The target is the quinol monooxygenase YgiN from Actinomycetota, possibly a single domain of it.

Target sequence: MHVMIRSKVGAEHVERSLELLREVYAELDRVRPERLRYASYQLDDKVTFVAFAEMDGPEVLRPLEAFQRYRAALDEFCEDPPELTMLDEVGSYGFR

Starting nanobody, numbered sequentially along the chain: EVQLVESGGGLVQAGGSLRLSCVASGITLEDHFTAWYRQPPGNERDWVATIKGEKTKYADSVKGRFTVSRDNAKNTLYLQMNSLEPEDTATYYCWDWDSGIWGQGTLVTVSS

Folding the sequences together gives this model.
Amino acid sequence: MHVMIRSKVGAEHVERSLELLREVYAELDRVRPERLRYASYQLDDKVTFVAFAEMDGPEVLRPLEAFQRYRAALDEFCEDPPELTMLDEVGSYGFR
Amino acid sequence: EVQLVESGGGLVQAGGSLRLSCVASGITLEDHFTAWYRQPPGNERDWVATIKGEKTKYADSVKGRFTVSRDNAKNTLYLQMNSLEPEDTATYYCWDWDSGIWGQGTLVTVSS
Repeated sequence: MHVMIRSKVGAEHVERSLELLREVYAELDRVRPERLRYASYQLDDKVTFVAFAEMDGPEVLRPLEAFQRYRAALDEFCEDPPELTMLDEVGSYGFR
Repeated sequence: EVQLVESGGGLVQAGGSLRLSCVASGITLEDHFTAWYRQPPGNERDWVATIKGEKTKYADSVKGRFTVSRDNAKNTLYLQMNSLEPEDTATYYCWDWDSGIWGQGTLVTVSS
């Protein structure tokens, strides 16, 4: 499945959000889950983050401790809850 | 408090059908990313189906046999299981991404 996650954090939480995301990517580099592709982007407003995940199902994320810490922190950092959208893939290039 | 409570499990013969329910309290499921998982005896928990809004996704092993749905008025997630096979024997769990909460599970046993 493919999902997009959009999160808007308070400006005072931007640096901490980036620190937590760096920990997520350090975990992904160490664990190397086979059935997950994950990418994160910060928009030009600096406070909006967009992530894309390709996975067979959401269970691949559950044991990722740094990811779970980041996800939990967003409950504090975001005034509106993170928005998850299920996507239909039309195509991709360079992401495989 | 936030709770998810599964029900509807039981013993069924192969080829039969069951409908599982997951009733939520303390949260509203309507726009949540929710899923069904199952844990066969002595095995890891496996993803079964996901629903978000009107979109649904299924594991290949259940596609065409199982249907996930939601009744917003009852704040309830359903799993309709048709053409059951002994390999579908497991404890079935509902999960809510938005709250991070799991139910305690309901056992489904499919006999040959």

All structures and binding effects described here came from computation rather than measurement.

The first round introduced W95Y in the nanobody's CDR3, and the predicted outcome was a more stable complex. The starting design had no reliable docking position, whereas the variant settled with Y95 against P58, in a target helix. Aromatic rings pack well on proline, and the smaller ring may have fitted more easily. This design became the baseline.

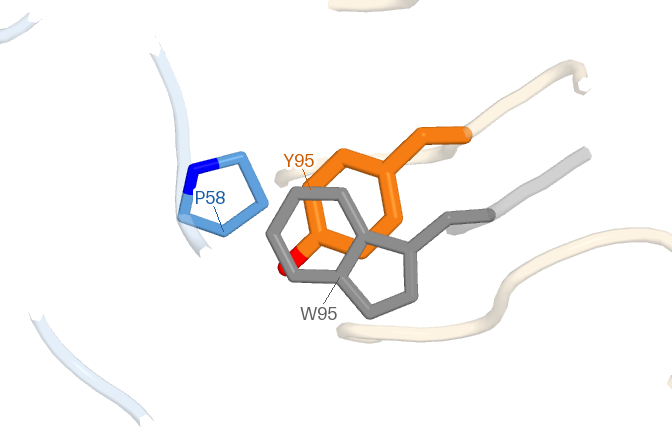
W95Y beside target P58, with the old side chain in gray, the new one in orange and target residues in blue. Dashes in these pictures mark polar contacts in a single prediction; the discussion ignores those that don't recur across predictions.

When D98Q was introduced into CDR3, predicted binding was greatly weakened. The backbone of D98 had formed a hydrogen bond with target R71, but the variant could not be placed reliably. Glutamine keeps the same backbone, so that bond alone did not explain the loss.

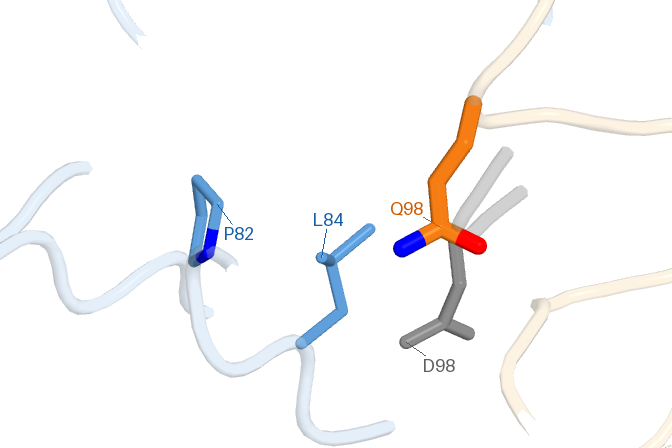
D98Q with target P82 and L84.

For F33Y, in CDR1, computed binding was far lower. F33 had rested on target M1, V3, L84, T85 and M86, a largely nonpolar patch formed mostly by strands. With tyrosine, no dependable arrangement emerged. The added hydroxyl may have found neither room nor a polar partner there.

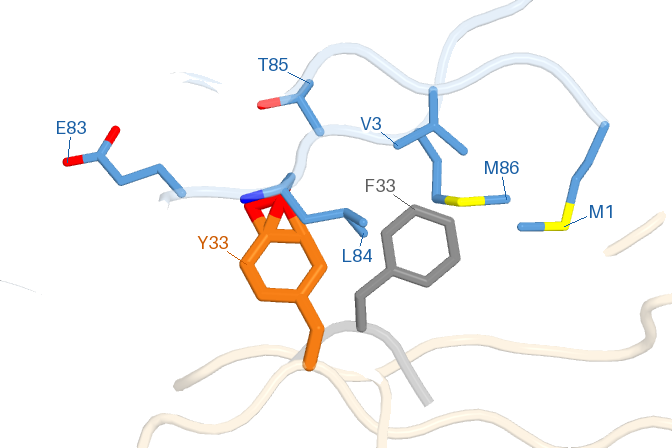
F33Y with target M1, V3, E83, L84, T85 and M86.

The binding outlook for K52M/K55D, both in CDR2, was predicted to be negative. K52 had donated a hydrogen bond to the backbone of target L84, which M52 merely leaned against. D55 still touched target M86 but lacked the lysine's salt bridge to target D88. Binder W47 gained contact with target M1. Either lost polar interaction could have accounted for the decline.

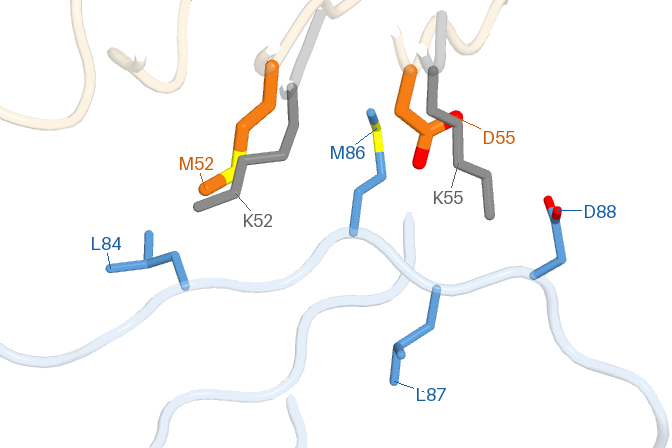
K52M/K55D with target L84, M86, L87 and D88.

The K55Y mutant was expected to bind less avidly than the baseline. Lysine had laid its hydrocarbon stem on target M86 and paired its charge with D88, while the tyrosine variant had no clear placement. Together with the preceding round, this suggested that a positive charge suited this acidic target loop.

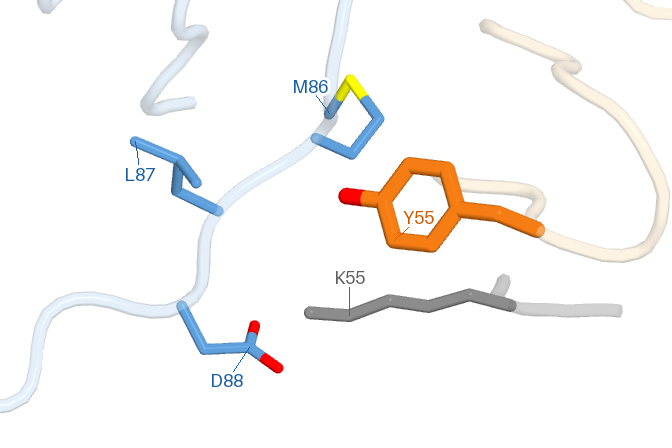
K55Y with target M86, L87 and D88.

With F33W/Y95R, modelled binding fell steeply. F33 had covered the target patch around V3 and M86, and Y95 had met target P58, but the double mutant docked nowhere convincingly. Extra bulk at one site and a charge at the other were both plausible causes.

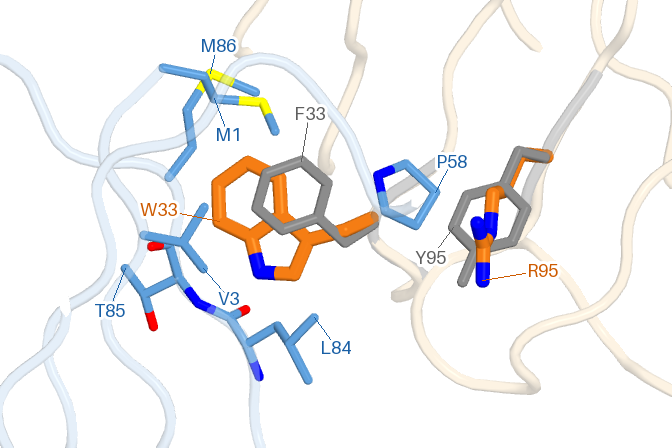
F33W/Y95R laid onto the earlier design's pose, with target M1, V3, P58, L84, T85 and M86.

The computed outcome of F33M was stabilization of the complex. Methionine kept the contacts with target V3, L84 and M86 while giving up M1 and T85. A flexible nonpolar chain perhaps followed this surface better than a rigid ring, even though it touched less of it. F33M joined W95Y in the baseline.

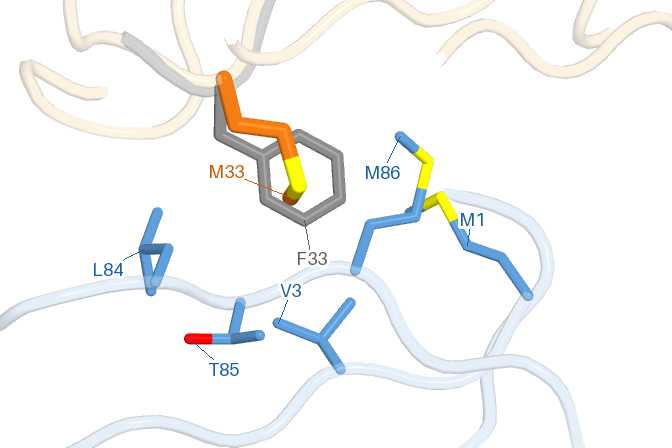
F33M with target M1, V3, L84, T85 and M86.

When K57F/Y95Q was introduced, binding was predicted to weaken severely, and no reliable complex remained. In CDR2, K57 had lain on target M86, hydrogen-bonded to the L87 backbone and formed a salt bridge with D88. Phenylalanine could supply neither polar interaction, and glutamine removed the ring facing target P58. The two effects could not be separated.

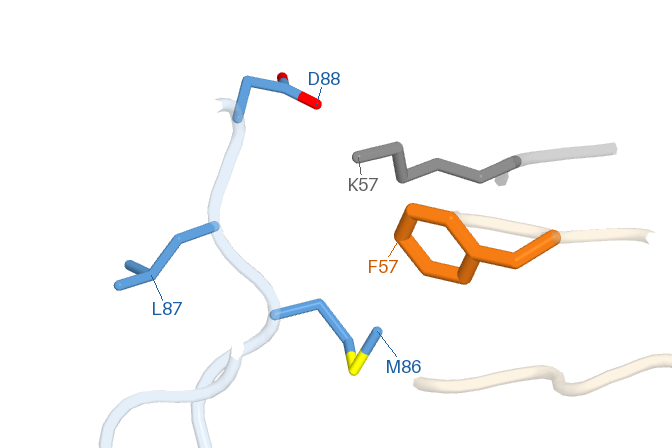
K57F with target M86, L87 and D88.

For Y95F, predicted binding held about steady. Phenylalanine met target P58 as tyrosine had, and binder M33 picked up target T85. The ring therefore seemed to matter more than its hydroxyl. The baseline kept Y95.

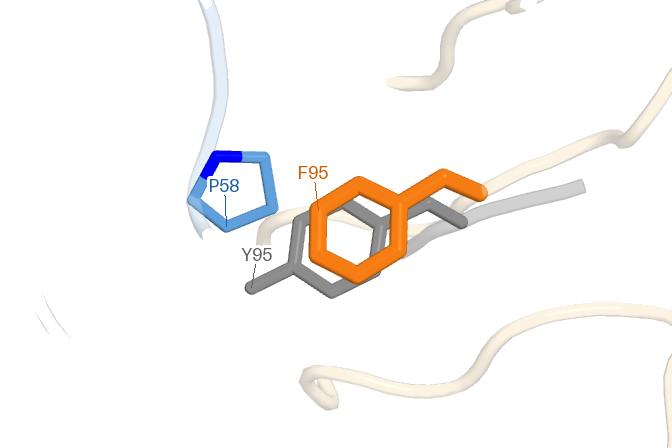
Y95F with target P58.

The computed outlook for W97L, in CDR3, was unfavorable. Tryptophan had spanned target M1, M55, G57 and P58, whereas leucine lay on L84. Binder M33, R45 and W47 gained contacts with target T85, E59 and M1, respectively, but binder K57 lost its hydrogen bond to the target's L87 backbone. The rearrangement apparently did not repay the loss of the broad ring.

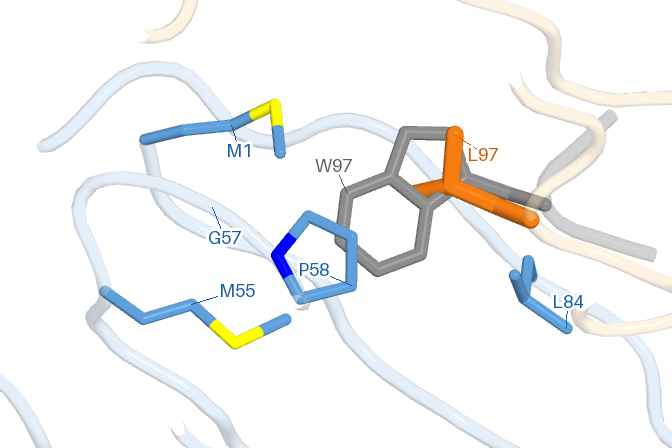
W97L with target M1, M55, G57, P58 and L84.

The T50K/W97L mutant was expected to bind far less avidly than the baseline. T50, in CDR2, had sat against target M86, and W97 against the surface from M1 to P58, but the variant had no trustworthy placement. Since W97L alone had cost less, a long, charged lysine beside M86 probably added to the damage.

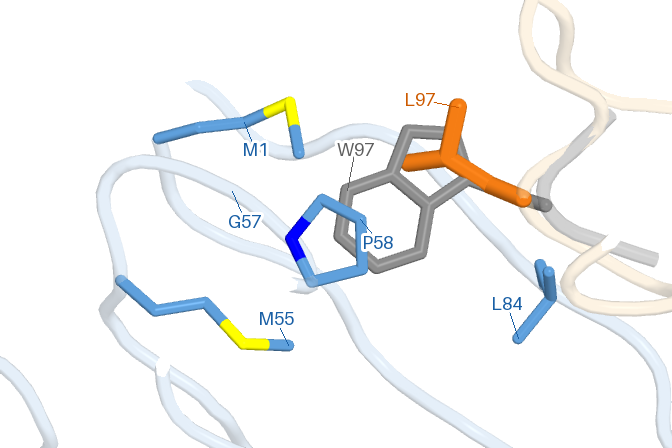
W97L from this variant laid onto the earlier design's pose, with target M1, M55, G57, P58 and L84.

With D98W, predicted binding went down. In this baseline, D98 only grazed target R71, P82 and L84. Tryptophan pressed against all three and L74, and formed a hydrogen bond to target D75 and another, through its backbone, to R71. These richer contacts did not explain the decline.

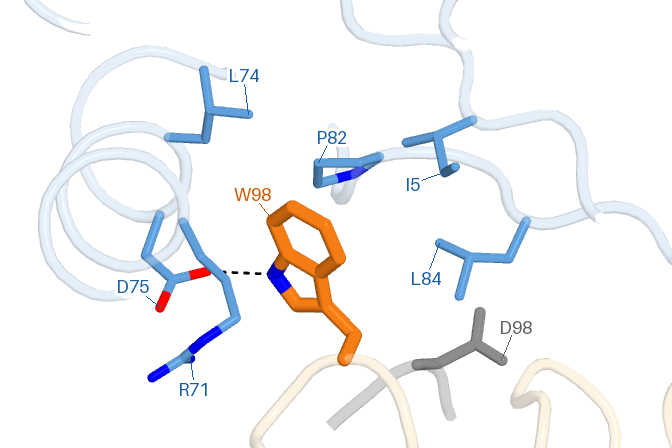
D98W with target I5, R71, L74, D75, P82 and L84.

The modelled outcome of T50A/I51P, in CDR2, was a strongly destabilized complex. T50 had rested on target M86 and I51 had just brushed it, while the variant lacked a dependable binding position. Alanine offers less packing surface, and proline can distort a strand, so either edit might have been responsible.

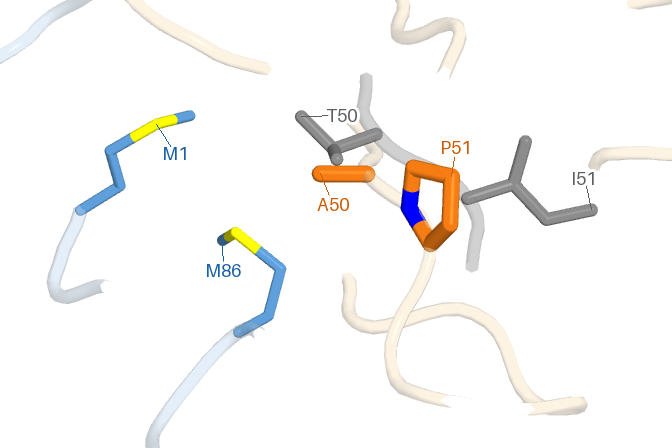
T50A/I51P with target M1 and M86.

When W97F was introduced, computed binding weakened. Phenylalanine retained target M1 and P58, reached L84 and made a backbone hydrogen bond to R71, while binder M33 gained target T85. However, it no longer covered the target loop residues M55 and G57, which may have outweighed those gains.

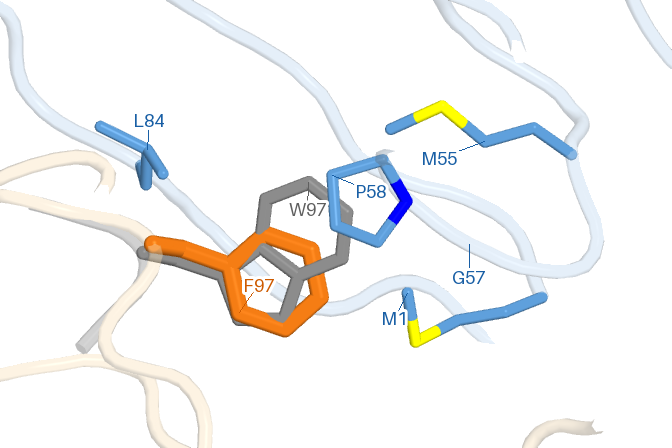
W97F with target M1, M55, G57, P58 and L84.

For Y95R/D98E, predicted binding was much lower. R95 stayed on target P58 and added a salt bridge to E59, and E98 rested on target L84, which aspartate had only skimmed. Binder W47 and W97 gained target D56 and V3, respectively. Yet binder K57 lost its hydrogen bond to target L87, and binder W102 left target P58. The new ion pair seemed a poor exchange for the existing fit, though neither edit could be blamed individually.

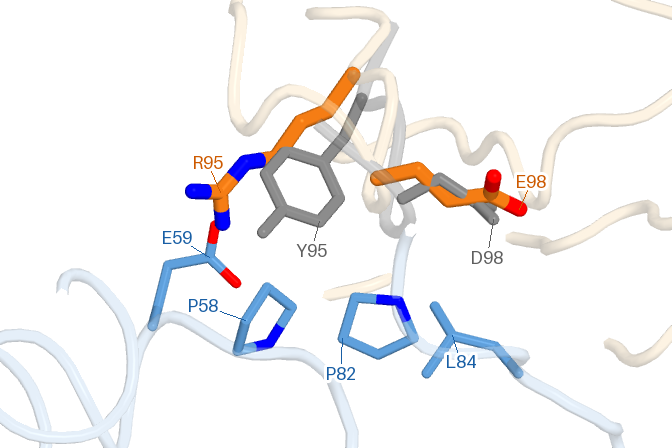
Y95R/D98E with target P58, E59, P82 and L84.

The binding outlook for W97Y was computed to be negative. Tyrosine touched target M1 and L84 but gave up M55, G57 and P58, while binder M33 again gained target T85. As with leucine and phenylalanine, the smaller side chain shifted toward L84 and apparently left too much of the tryptophan's site uncovered.

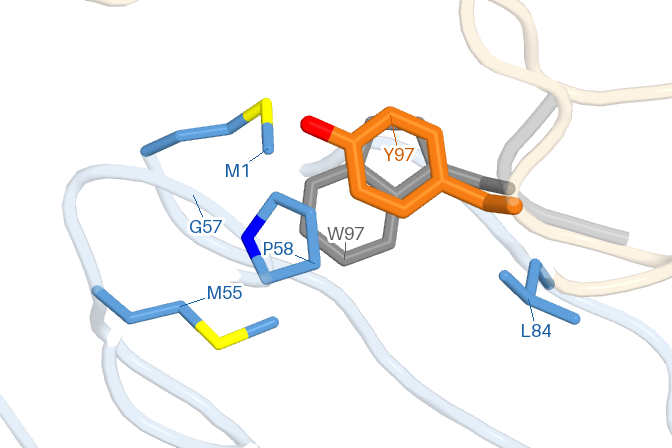
W97Y with target M1, M55, G57, P58 and L84.

The D31G/W97L mutant was expected to bind more avidly than the baseline. Position 31, in CDR1, made no lasting target contact as either residue. L97 gave up target M1, G57 and P58 but held M55 and added L84, and binder M33 gained target T85. Framework Y37 exchanged its contact with target G57 for one with D56 and a hydrogen bond to the M55 backbone.

Because W97L alone had been unfavorable, D31G evidently changed how leucine was accommodated, perhaps by loosening CDR1. D31G was never tried alone, so whether leucine itself helped remained unknown. Both edits were kept.

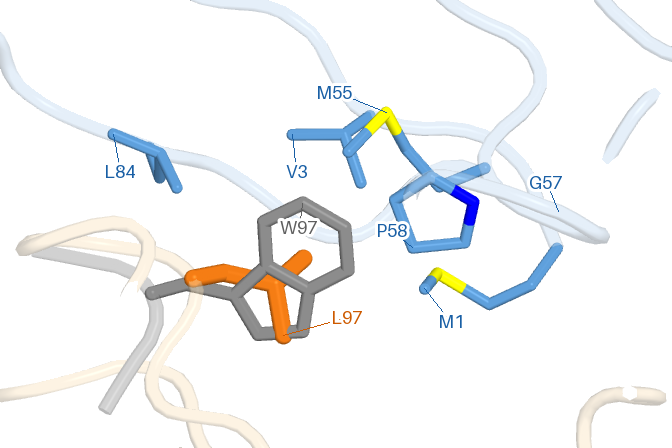
W97L from the D31G/W97L variant, with target M1, V3, M55, G57, P58 and L84.

The best design overall carried D31G/F33M/W95Y/W97L. It was predicted to bind far better than the starting nanobody, although its modelled interface was only moderately certain.

Final sequence: EVQLVESGGGLVQAGGSLRLSCVASGITLEGHMTAWYRQPPGNERDWVATIKGEKTKYADSVKGRFTVSRDNAKNTLYLQMNSLEPEDTATYYCYDLDSGIWGQGTLVTVSS

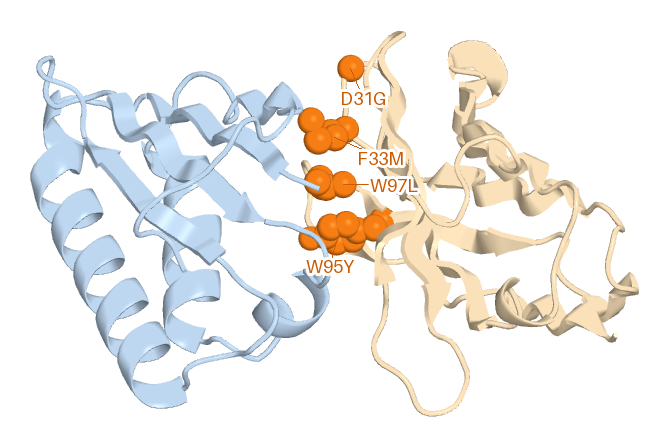
The whole final complex, with the target in pale blue, the binder in pale orange and side chains that differ from the start as orange spheres.

Against this target, the predictions favored flexible, nonpolar methionine at binder position 33, over the target strand residues V3, L84, T85 and M86, with threonine at 50 beside M86. At 95, they favored a single aromatic ring, tyrosine or phenylalanine, facing target P58. Position 97 was best served by tryptophan while D31 remained, and leucine was favored only alongside G31. Both arrangements covered target M55.

Lysines at binder positions 52, 55 and 57 lined the target segment from L84 to D88. In the final model, K52 and K57 hydrogen-bonded to its backbone, K55 and K57 lay on M86, and K57 paired with D88. Unedited framework residues also took part: Y37 met target M55, D56 and P58, W47 met M1, W102 met P58 and E59, and E44 and D46 formed salt bridges with R35.

The predictions argued against tyrosine at 33, replacing the CDR2 lysines, and exchanging D98, even for a residue that made more contacts. Tryptophan at 33, lysine or alanine at 50, proline at 51, and arginine or glutamine at 95 also appeared unfavorable, though each was seen only in combination with another edit.